Designing an antibody against a C-terminal sorting domain

A phenylalanine on a β-strand, with aliphatic and charged residues around it, marks this site on the secretion system C-terminal sorting domain-containing protein of Emticicia sp. TH156. Every structure and effect described here is predicted, and none rests on a binding measurement.

Target sequence: MFRKRHINPANPTNDIIKIITPDKIIKKEIFKTDGALLREVTDDSDTIDIADLPTGLYILRVSTPRSIVSYKVIRQ

Starting antibody Fv: VH: QVQLQQPGSELVRPGASVKLSCKASGYDIASLFIHWVKQRPGQGLEWIGNILSIFSNINYNEKFKRKATLTVDTSSNTAYMELSSLTSEDSAVYFCTVLIDDYWGQGTSVTVSS VL: DVVMTQTPLSLPVSLGDQASISCRSSQSVQNPDGMTFLHWYLQKPGQSPKLLIYKVSERMSGVPDRFSGSGSGTDFTLKISRVEAEDLGVYFCSQDYSSLATFGGGTKLEIK

Modelled complex:
Amino acid sequence: MFRKRHINPANPTNDIIKIITPDKIIKKEIFKTDGALLREVTDDSDTIDIADLPTGLYILRVSTPRSIVSYKVIRQ
Amino acid sequence: QVQLQQPGSELVRPGASVKLSCKASGYDIASLFIHWVKQRPGQGLEWIGNILSIFSNINYNEKFKRKATLTVDTSSNTAYMELSSLTSEDSAVYFCTVLIDDYWGQGTSVTVSS
Amino acid sequence: DVVMTQTPLSLPVSLGDQASISCRSSQSVQNPDGMTFLHWYLQKPGQSPKLLIYKVSERMSGVPDRFSGSGSGTDFTLKISRVEAEDLGVYFCSQDYSSLATFGGGTKLEIK
């Protein structure tokens, strides 16, 4: 059984994304929309910094012990 | 941990189509980039394409754009690859995989035989 | 497309020998953060590929320390310091920096 997690983007540009979930975070990954992996953070922090990425659409993948969930995020 | 289940073999006739399945368990397949890889007997691996179905992202190797069609059925947590207009050159083992996480199906052996 | 060129195609060795496998990419597979998406897989007969080395040099869990990866730019090497019978199979390098993942042609490790 899979559950979506709430992702609450912190700011619209140059920003740190804050992830809101009741579960322990294992890993956060940023992909281009074509599946290329751009960033991988293997810690339990509830943020990921995308301020230095070019303007555009990205996929944030959040891994917890029970789920992997993908979200669209925008760097403006 | 993702498990990917594929049928062991398919025997098909030239000119026909076949739809290969890849059932995921453990995680929601819609949130994964599911890749498909071809391996002819005694030969290397060829990347066919990938799909991230939650956002309708589908990417193909140019060599396979007119051969393969990738879909996902989220209700059954299953990815599919349809191969069309089959010839003997399509006889191979086809793997589905989540490359970055190193989860691989066991592969489906497709034999195209008259 | 990123072409992965692997040498040798066949590598016969005796048990206990060192083995060395080369992989060259036709262009950089490094992202803006400096991560290099060059990986090594082992495929044993009748099995799916299994990841040994992630991002040039990171051994996957359970992979013995006799396996090591190195390289930079477009030139990469997998070494096995003391080949064991269980190491038999075909080794592939790969890149997945772009969505169009590509693989080397493979190196068959054969034990005499």
């Amino acid at each position: 059984m899979f559950r979506k997690r709430h992702i609450n983007p912190a700011n619209p540009t140059n920003d740190i994304i804050k992830i809101i979930t009741p579960d322990k975070i294992i890993k956060k990954e940023i992909f281009k929309t074509d599946g290329a992996l751009l960033r991988e953070v293997t810690d339990d922090s509830d943020t990921i910094d995308i301020a230095d990425l070019p303007t555009g659409l990205y996929i944030l993948r959040v891994s917890t012990p029970r789920s992997i969930v993908s979200y669209k995020v925008i760097r403006q | 941990q993702v498990q990917l289940q594929q049928p062991g073999s398919e025997l098909v006739r030239p000119g026909a189509s076949v739809k290969l399945s890849c059932k995921a368990s453990g995680y929601d397949i819609a949130s994964l980039f599911i890749h498909w890889v071809k391996q002819r007997p005694g030969q290397g691996l060829e990347w066919i394409g990938n799909i991230l179905s939650i956002f309708s992202n589908i990417n193909y190797n140019e060599k396979f754009k007119r051969k393969a069609t990738l879909t996902v059925d989220t209700s059954s947590n299953t990815a599919y690859m349809e191969l069309s207009s089959l010839t003997s050159e399509d006889s191979a083992v086809y793997f589905c995989t989540v490359l970055i996480d190193d989860y691989w199906g066991q592969g489906t052996s497709v034999t195209v035989s008259s | 497309d990123v072409v992965m060129t692997q040498t040798p195609l066949s590598l016969p060795v005796s048990l206990g020998d060192q083995a060395s496998i080369s992989c060259r990419s036709s262009q950089s597979v490094q992202n803006p953060d400096g991560m290099t998406f060059l990986h090594w897989y082992l495929q044993k007969p009748g099995q799916s590929p299994k990841l040994l080395i992630y991002k040039v040099s990171e051994r996957m869990s359970g992979v013995p320390d006799r396996f090591s990866g190195s390289g930079s730019g477009t030139d990469f090497t997998l070494k096995i310091s003391r080949v064991e019978a269980e190491d038999l199979g075909v080794y592939f390098c790969s890149q997945d920096y772009s969505s169009l993942a590509t693989f080397g042609g493979g190196t068959k490790l054969e034990i005499k």

Numbering is sequential along each chain and follows no antibody scheme. Residues labelled heavy-chain or light-chain are the antibody's, and all others are the target's. The phenylalanine is Phe31, initially touched by heavy-chain Phe33 and heavy-chain Ile100. Each design is made from the running best and compared with it, beginning with the starting antibody.

Design 1. Heavy-chain L52T and F55W, both in CDR-H2, give lower predicted affinity. The leucine rests on Ile59, which threonine only grazes. Tryptophan keeps Ile59 and Lys72, reaches Thr33, Leu57 and Ile74, and hydrogen-bonds to the Tyr58 backbone, but gives up Ser70 and Tyr71. Heavy-chain Leu32 also leaves Ile68. The wider reach apparently fails to repay the lost packing, and both changes are dropped.

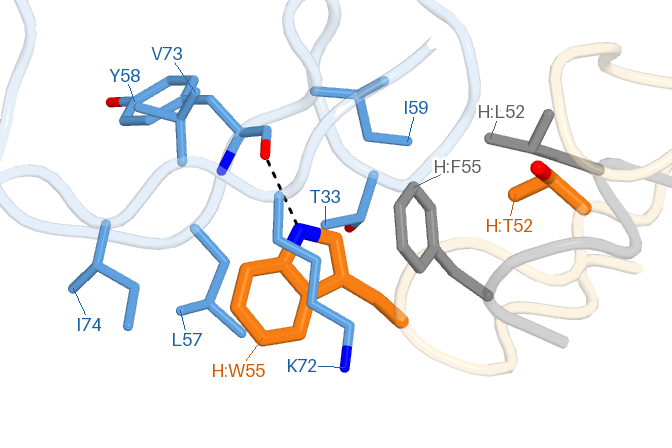
Heavy-chain F55W and L52T near Thr33, Ile59 and Lys72, with old side chains gray, new ones orange and target residues blue. Throughout, dashed lines are the polar contacts of just the one model drawn; the description keeps to bonds found in a majority of the models.

Design 2. The predicted effect of heavy-chain I100D with light-chain D33L is strongly negative. No reliable pose emerges, so only the old contacts can guide us. The CDR-H3 isoleucine lies against Phe31 and Leu37, a poor setting for a carboxylate, and the CDR-L1 aspartate pairs with Arg39. Either loss could matter.

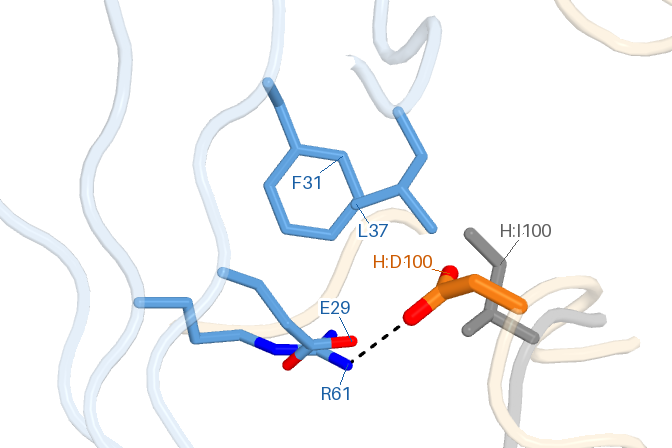
Heavy-chain I100D with Glu29, Phe31, Leu37 and Arg61.

Design 3. Heavy-chain D28L and N57D are expected to hurt badly. The complex cannot be modelled with confidence. In the running best, the CDR-H1 aspartate touches Phe2 and the CDR-H2 asparagine hydrogen-bonds to the Thr33 backbone. Aspartate cannot donate a hydrogen bond as asparagine can, which is one possible explanation.

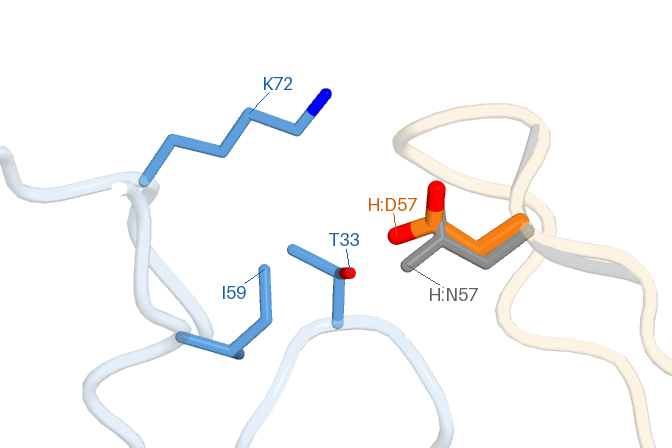
Heavy-chain N57D with Thr33, Ile59 and Lys72.

Design 4. With heavy-chain D28T and F55L, predicted affinity is lower. Threonine loses the Phe2 contact, while leucine keeps Ile59 and Lys72 but no longer reaches Ser70 or Tyr71. Heavy-chain Ser31 also loses some of its hold on Val69 and Ser70. As in design 1, contact with this strand suffers, suggesting that the phenyl ring fits it well.

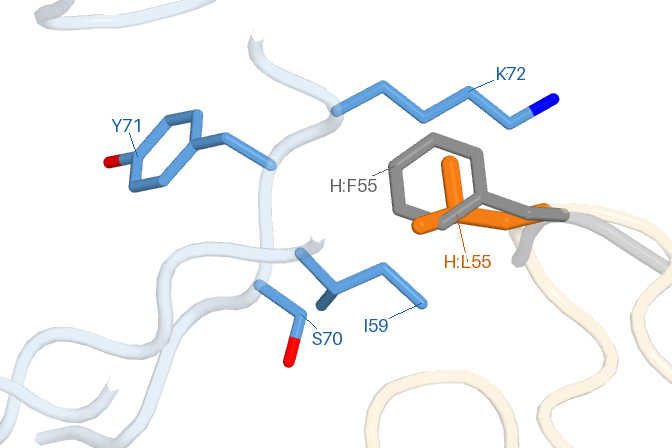
Heavy-chain F55L with Ile59, Ser70, Tyr71 and Lys72.

Design 5. Combining heavy-chain N50S with light-chain K55R has a large negative predicted effect. The original asparagine only brushes Asp34 and Gly35, and the lysine, in CDR-L2, forms a salt bridge with Glu40. Both changes look conservative, yet the pose becomes uncertain, and the old contacts do not explain why.

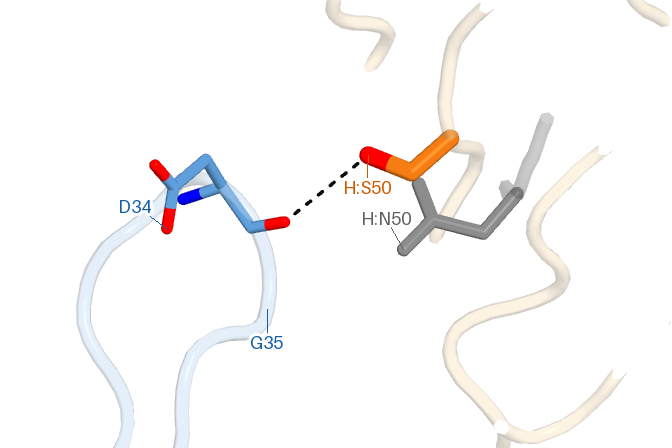
Heavy-chain N50S with Asp34 and Gly35.

Design 6. Heavy-chain D28G and S31R make predicted affinity much lower. Again there is no dependable pose. The original serine sits against Val69 and hydrogen-bonds with Ser70, partly backbone to backbone. A long, charged arginine may disturb that pairing, or glycine may loosen CDR-H1 while giving up Phe2.

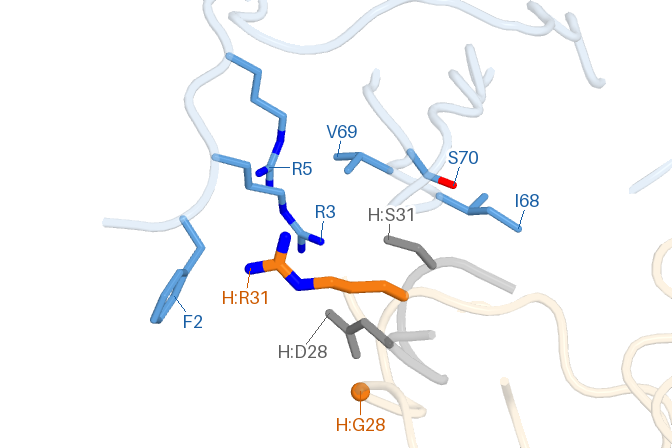
Heavy-chain S31R and D28G with Phe2, Arg3, Arg5, Val69 and Ser70.

Design 7. Heavy-chain S31H and N57I make predicted affinity much higher. Histidine preserves the serine's contacts with Val69 and Ser70. Isoleucine replaces the hydrogen bond to Thr33 with packing against Thr33 and Ile59, while heavy-chain Asn59 now bonds to the Thr33 backbone. Covering nonpolar surface while keeping that backbone satisfied is a plausible reason, though neither change is tested alone. This becomes the running best.

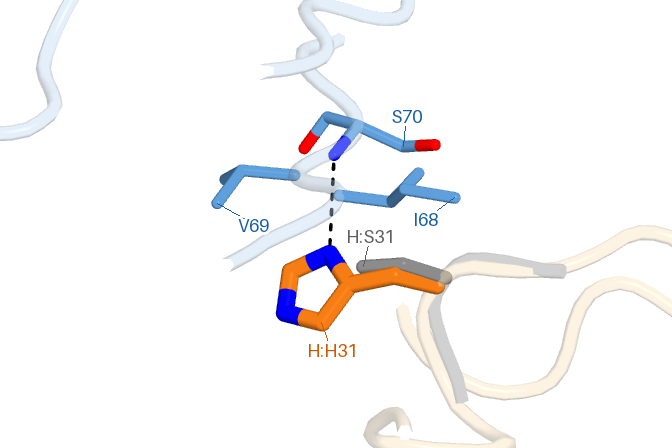
Heavy-chain S31H with Ile68, Val69 and Ser70.

Design 8. For heavy-chain N50S and I57E, the predicted effect is strongly negative. Serine keeps the hydrogen bond that the asparagine now makes to the Asp34 backbone. Glutamate still touches Thr33 but loses Ile59, and light-chain Tyr54 loses its hydrogen bond to Glu40. Charge beside a hydrophobic patch is a likely cost, although N50S also appears in design 5 and may contribute.

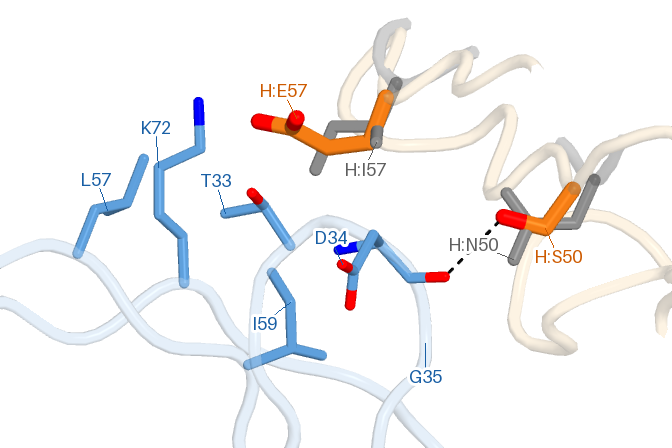
Heavy-chain I57E and N50S with Thr33, Asp34, Gly35 and Ile59.

Design 9. Heavy-chain F33L with light-chain Y54W is expected to hurt considerably. The CDR-H1 phenylalanine covers Phe31 and Gly35, whereas leucine reaches only Phe31. Glycine leaves its backbone exposed, a surface that probably suits a flat ring. The framework tryptophan keeps the hydrogen bond to Glu40 and adds packing on Leu37 and Glu40, but added contact need not mean a better fit.

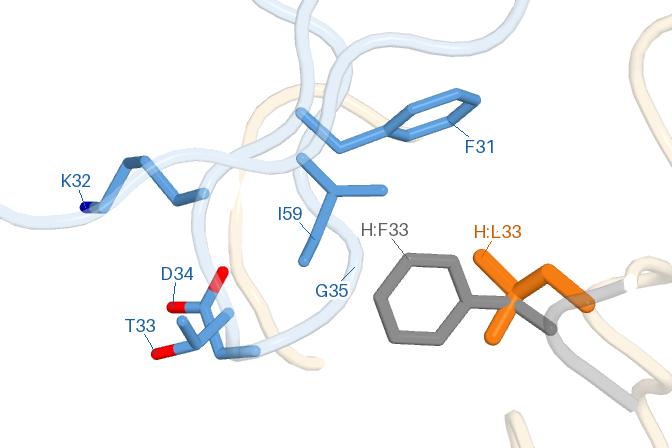
Heavy-chain F33L with Phe31, Gly35 and Ile59.

Design 10. Predicted affinity is far lower with heavy-chain L52S and I57M. No trustworthy pose results. Both original side chains lean on Ile59, so shrinking one and making the other more flexible may undo their shared fit.

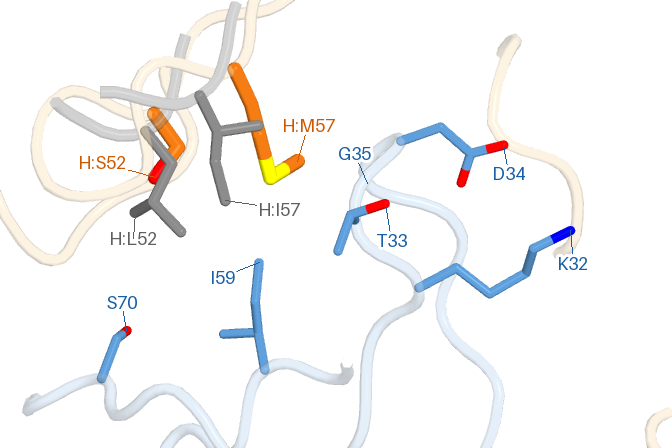
Heavy-chain I57M and L52S with Thr33, Ile59 and Ser70.

Design 11. Heavy-chain L32K and light-chain D96Y have a markedly negative predicted effect. Leucine's packing on Ile68 gives way to a lysine near Arg61, where repulsion is likely. The CDR-L3 tyrosine, like the aspartate before it, only skims the surface around Ala36 and Leu37. The pose shifts, and heavy-chain Tyr27 loses Ser67.

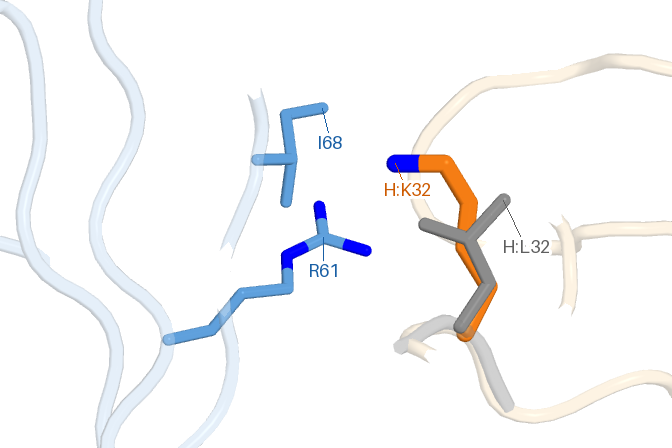
Heavy-chain L32K with Arg61 and Ile68.

Design 12. Heavy-chain Y27Q with light-chain S99N leaves predicted affinity about the same. Glutamine retains the tyrosine's packing on Ser67 and Ile68 and adds a hydrogen bond to the Ile68 backbone. Asparagine, in CDR-L3, touches Asp34 as serine does. These positions seem tolerant, but neither change is carried forward.

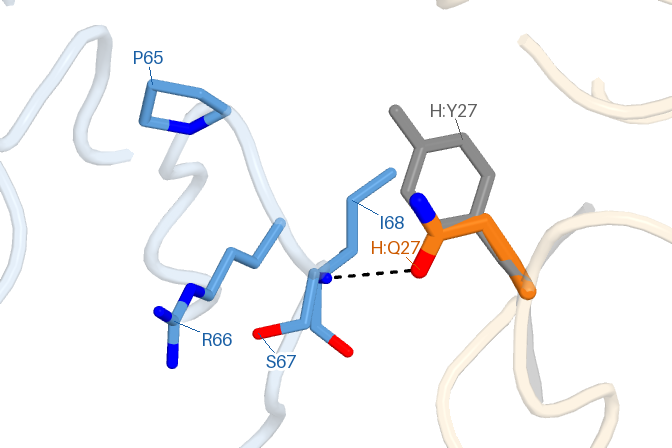
Heavy-chain Y27Q with Pro65, Arg66, Ser67 and Ile68.

Design 13. Heavy-chain F33R and light-chain S98G are expected to hurt a great deal. Arginine keeps Gly35 and hydrogen-bonds to the Thr33 backbone but loses Phe31, and heavy-chain Ile100 comes away from Leu37. The light-chain position hardly meets Ala36 before or after. Read with design 9, this suggests that the phenyl ring matters because it spans both Phe31 and Gly35.

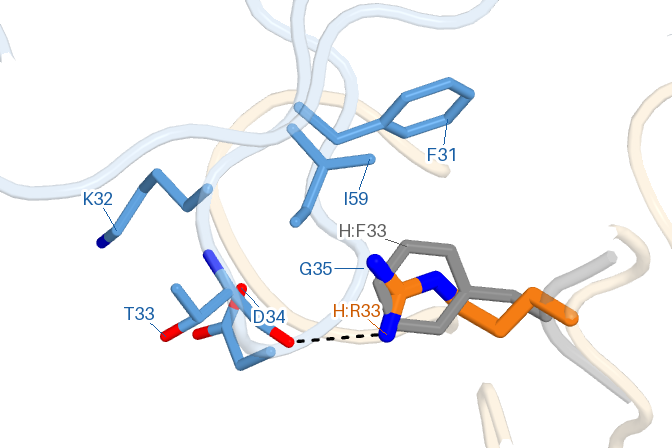
Heavy-chain F33R with Phe31, Thr33 and Gly35.

Design 14. The predicted effect of heavy-chain I100P with light-chain D33F is positive. Proline keeps Phe31 but lets go of Leu37. Phenylalanine gives up the Arg39 salt bridge, removes a negative charge near Asp52, and packs on Asp52 and Leu53. Relieved repulsion and new packing may outweigh the salt bridge. Unlike the aspartate in design 2, proline also keeps the Phe31 contact nonpolar. Both changes enter the running best.

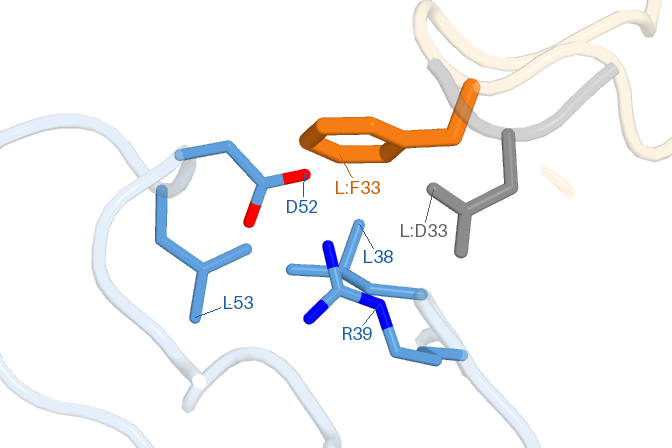
Light-chain D33F with Leu38, Arg39, Asp52 and Leu53.

Design 15. Heavy-chain F55Y and light-chain S99N give much lower predicted affinity. Tyrosine hydrogen-bonds to the backbones of Ser70 and Lys72 but leaves Ile59, and the pose shifts. The asparagine is left with only a faint contact with Asp34. Since S99N is tolerated in design 12, suspicion falls on the hydroxyl, which may draw the ring away from its hydrophobic partner.

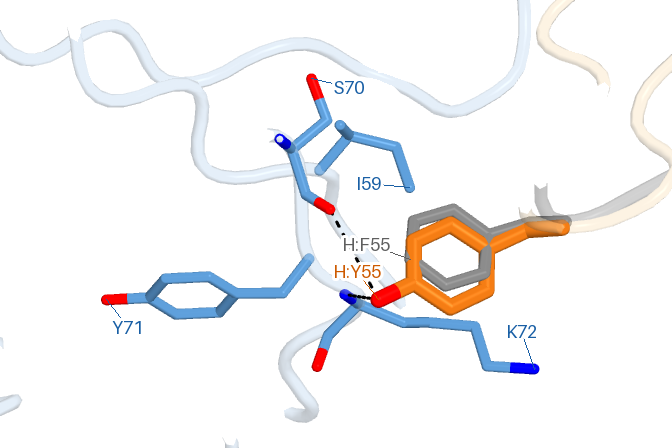
Heavy-chain F55Y with Ile59, Ser70, Tyr71 and Lys72.

Design 16. Light-chain P32S and L100P are expected to help. Neither position makes steady contact with the target before or after, so the effect is presumably indirect, through the shapes of CDR-L1 and CDR-L3. Heavy-chain Pro100 gains Leu37, light-chain Phe33 reaches Pro54, and light-chain Met35 moves from Glu40 to Leu38. Light-chain Asn31 loses its hydrogen bond to Leu38, and light-chain Phe37 leaves Leu37. Both changes are kept.

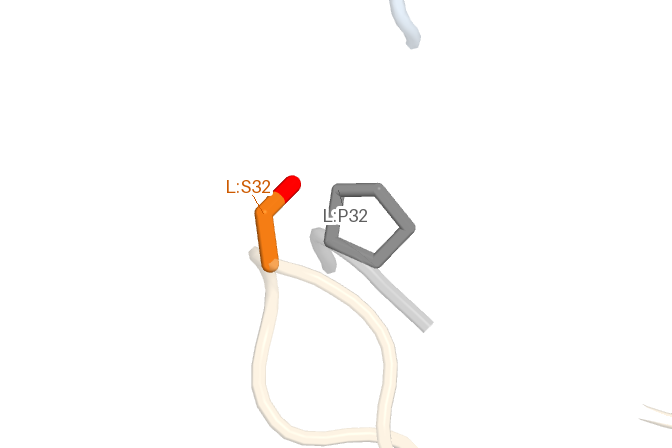
Light-chain P32S, with the old antibody laid onto the new pose and no target residue near enough to draw.

Design 16 is the best overall, with a confidently modelled interface and much higher predicted affinity than the start. It carries heavy-chain S31H, N57I and I100P, and light-chain P32S, D33F and L100P.

Final sequence: VH: QVQLQQPGSELVRPGASVKLSCKASGYDIAHLFIHWVKQRPGQGLEWIGNILSIFSIINYNEKFKRKATLTVDTSSNTAYMELSSLTSEDSAVYFCTVLPDDYWGQGTSVTVSS VL: DVVMTQTPLSLPVSLGDQASISCRSSQSVQNSFGMTFLHWYLQKPGQSPKLLIYKVSERMSGVPDRFSGSGSGTDFTLKISRVEAEDLGVYFCSQDYSSPATFGGGTKLEIK

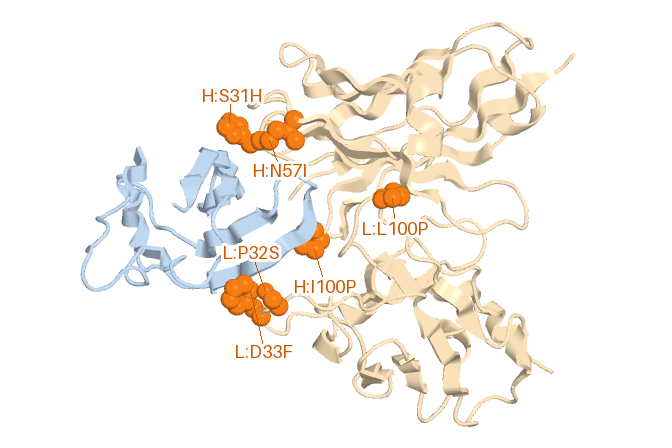
The final complex, with the target pale blue, the antibody pale orange and the changed side chains as orange spheres.

What does this target want? Because changes come in pairs, the role of each position is an inference. The predictions favor nonpolar cover for Phe31 and Ile59. Heavy-chain Phe33 spans both and lies over Gly35, heavy-chain Pro100 meets Phe31 and Leu37, and heavy-chain Leu52, Phe55 and Ile57 gather around Ile59. Along the neighbouring strand, they favor heavy-chain Leu32 on Ile68 and heavy-chain His31 pairing with the Ser70 backbone. Heavy-chain Asn50 and Asn59 supply hydrogen bonds to the Thr33–Asp34 loop, and light-chain Phe33 offers an uncharged ring beside Asp52 and Pro54.

The predictions argue against charged side chains at heavy-chain positions 32, 33, 57 and 100, against smaller polar ones at heavy-chain 52, and against replacing heavy-chain Phe33 or Phe55, even with a close relative. They favor keeping the packing on Phe31 and Ile59 over trading it for new hydrogen bonds.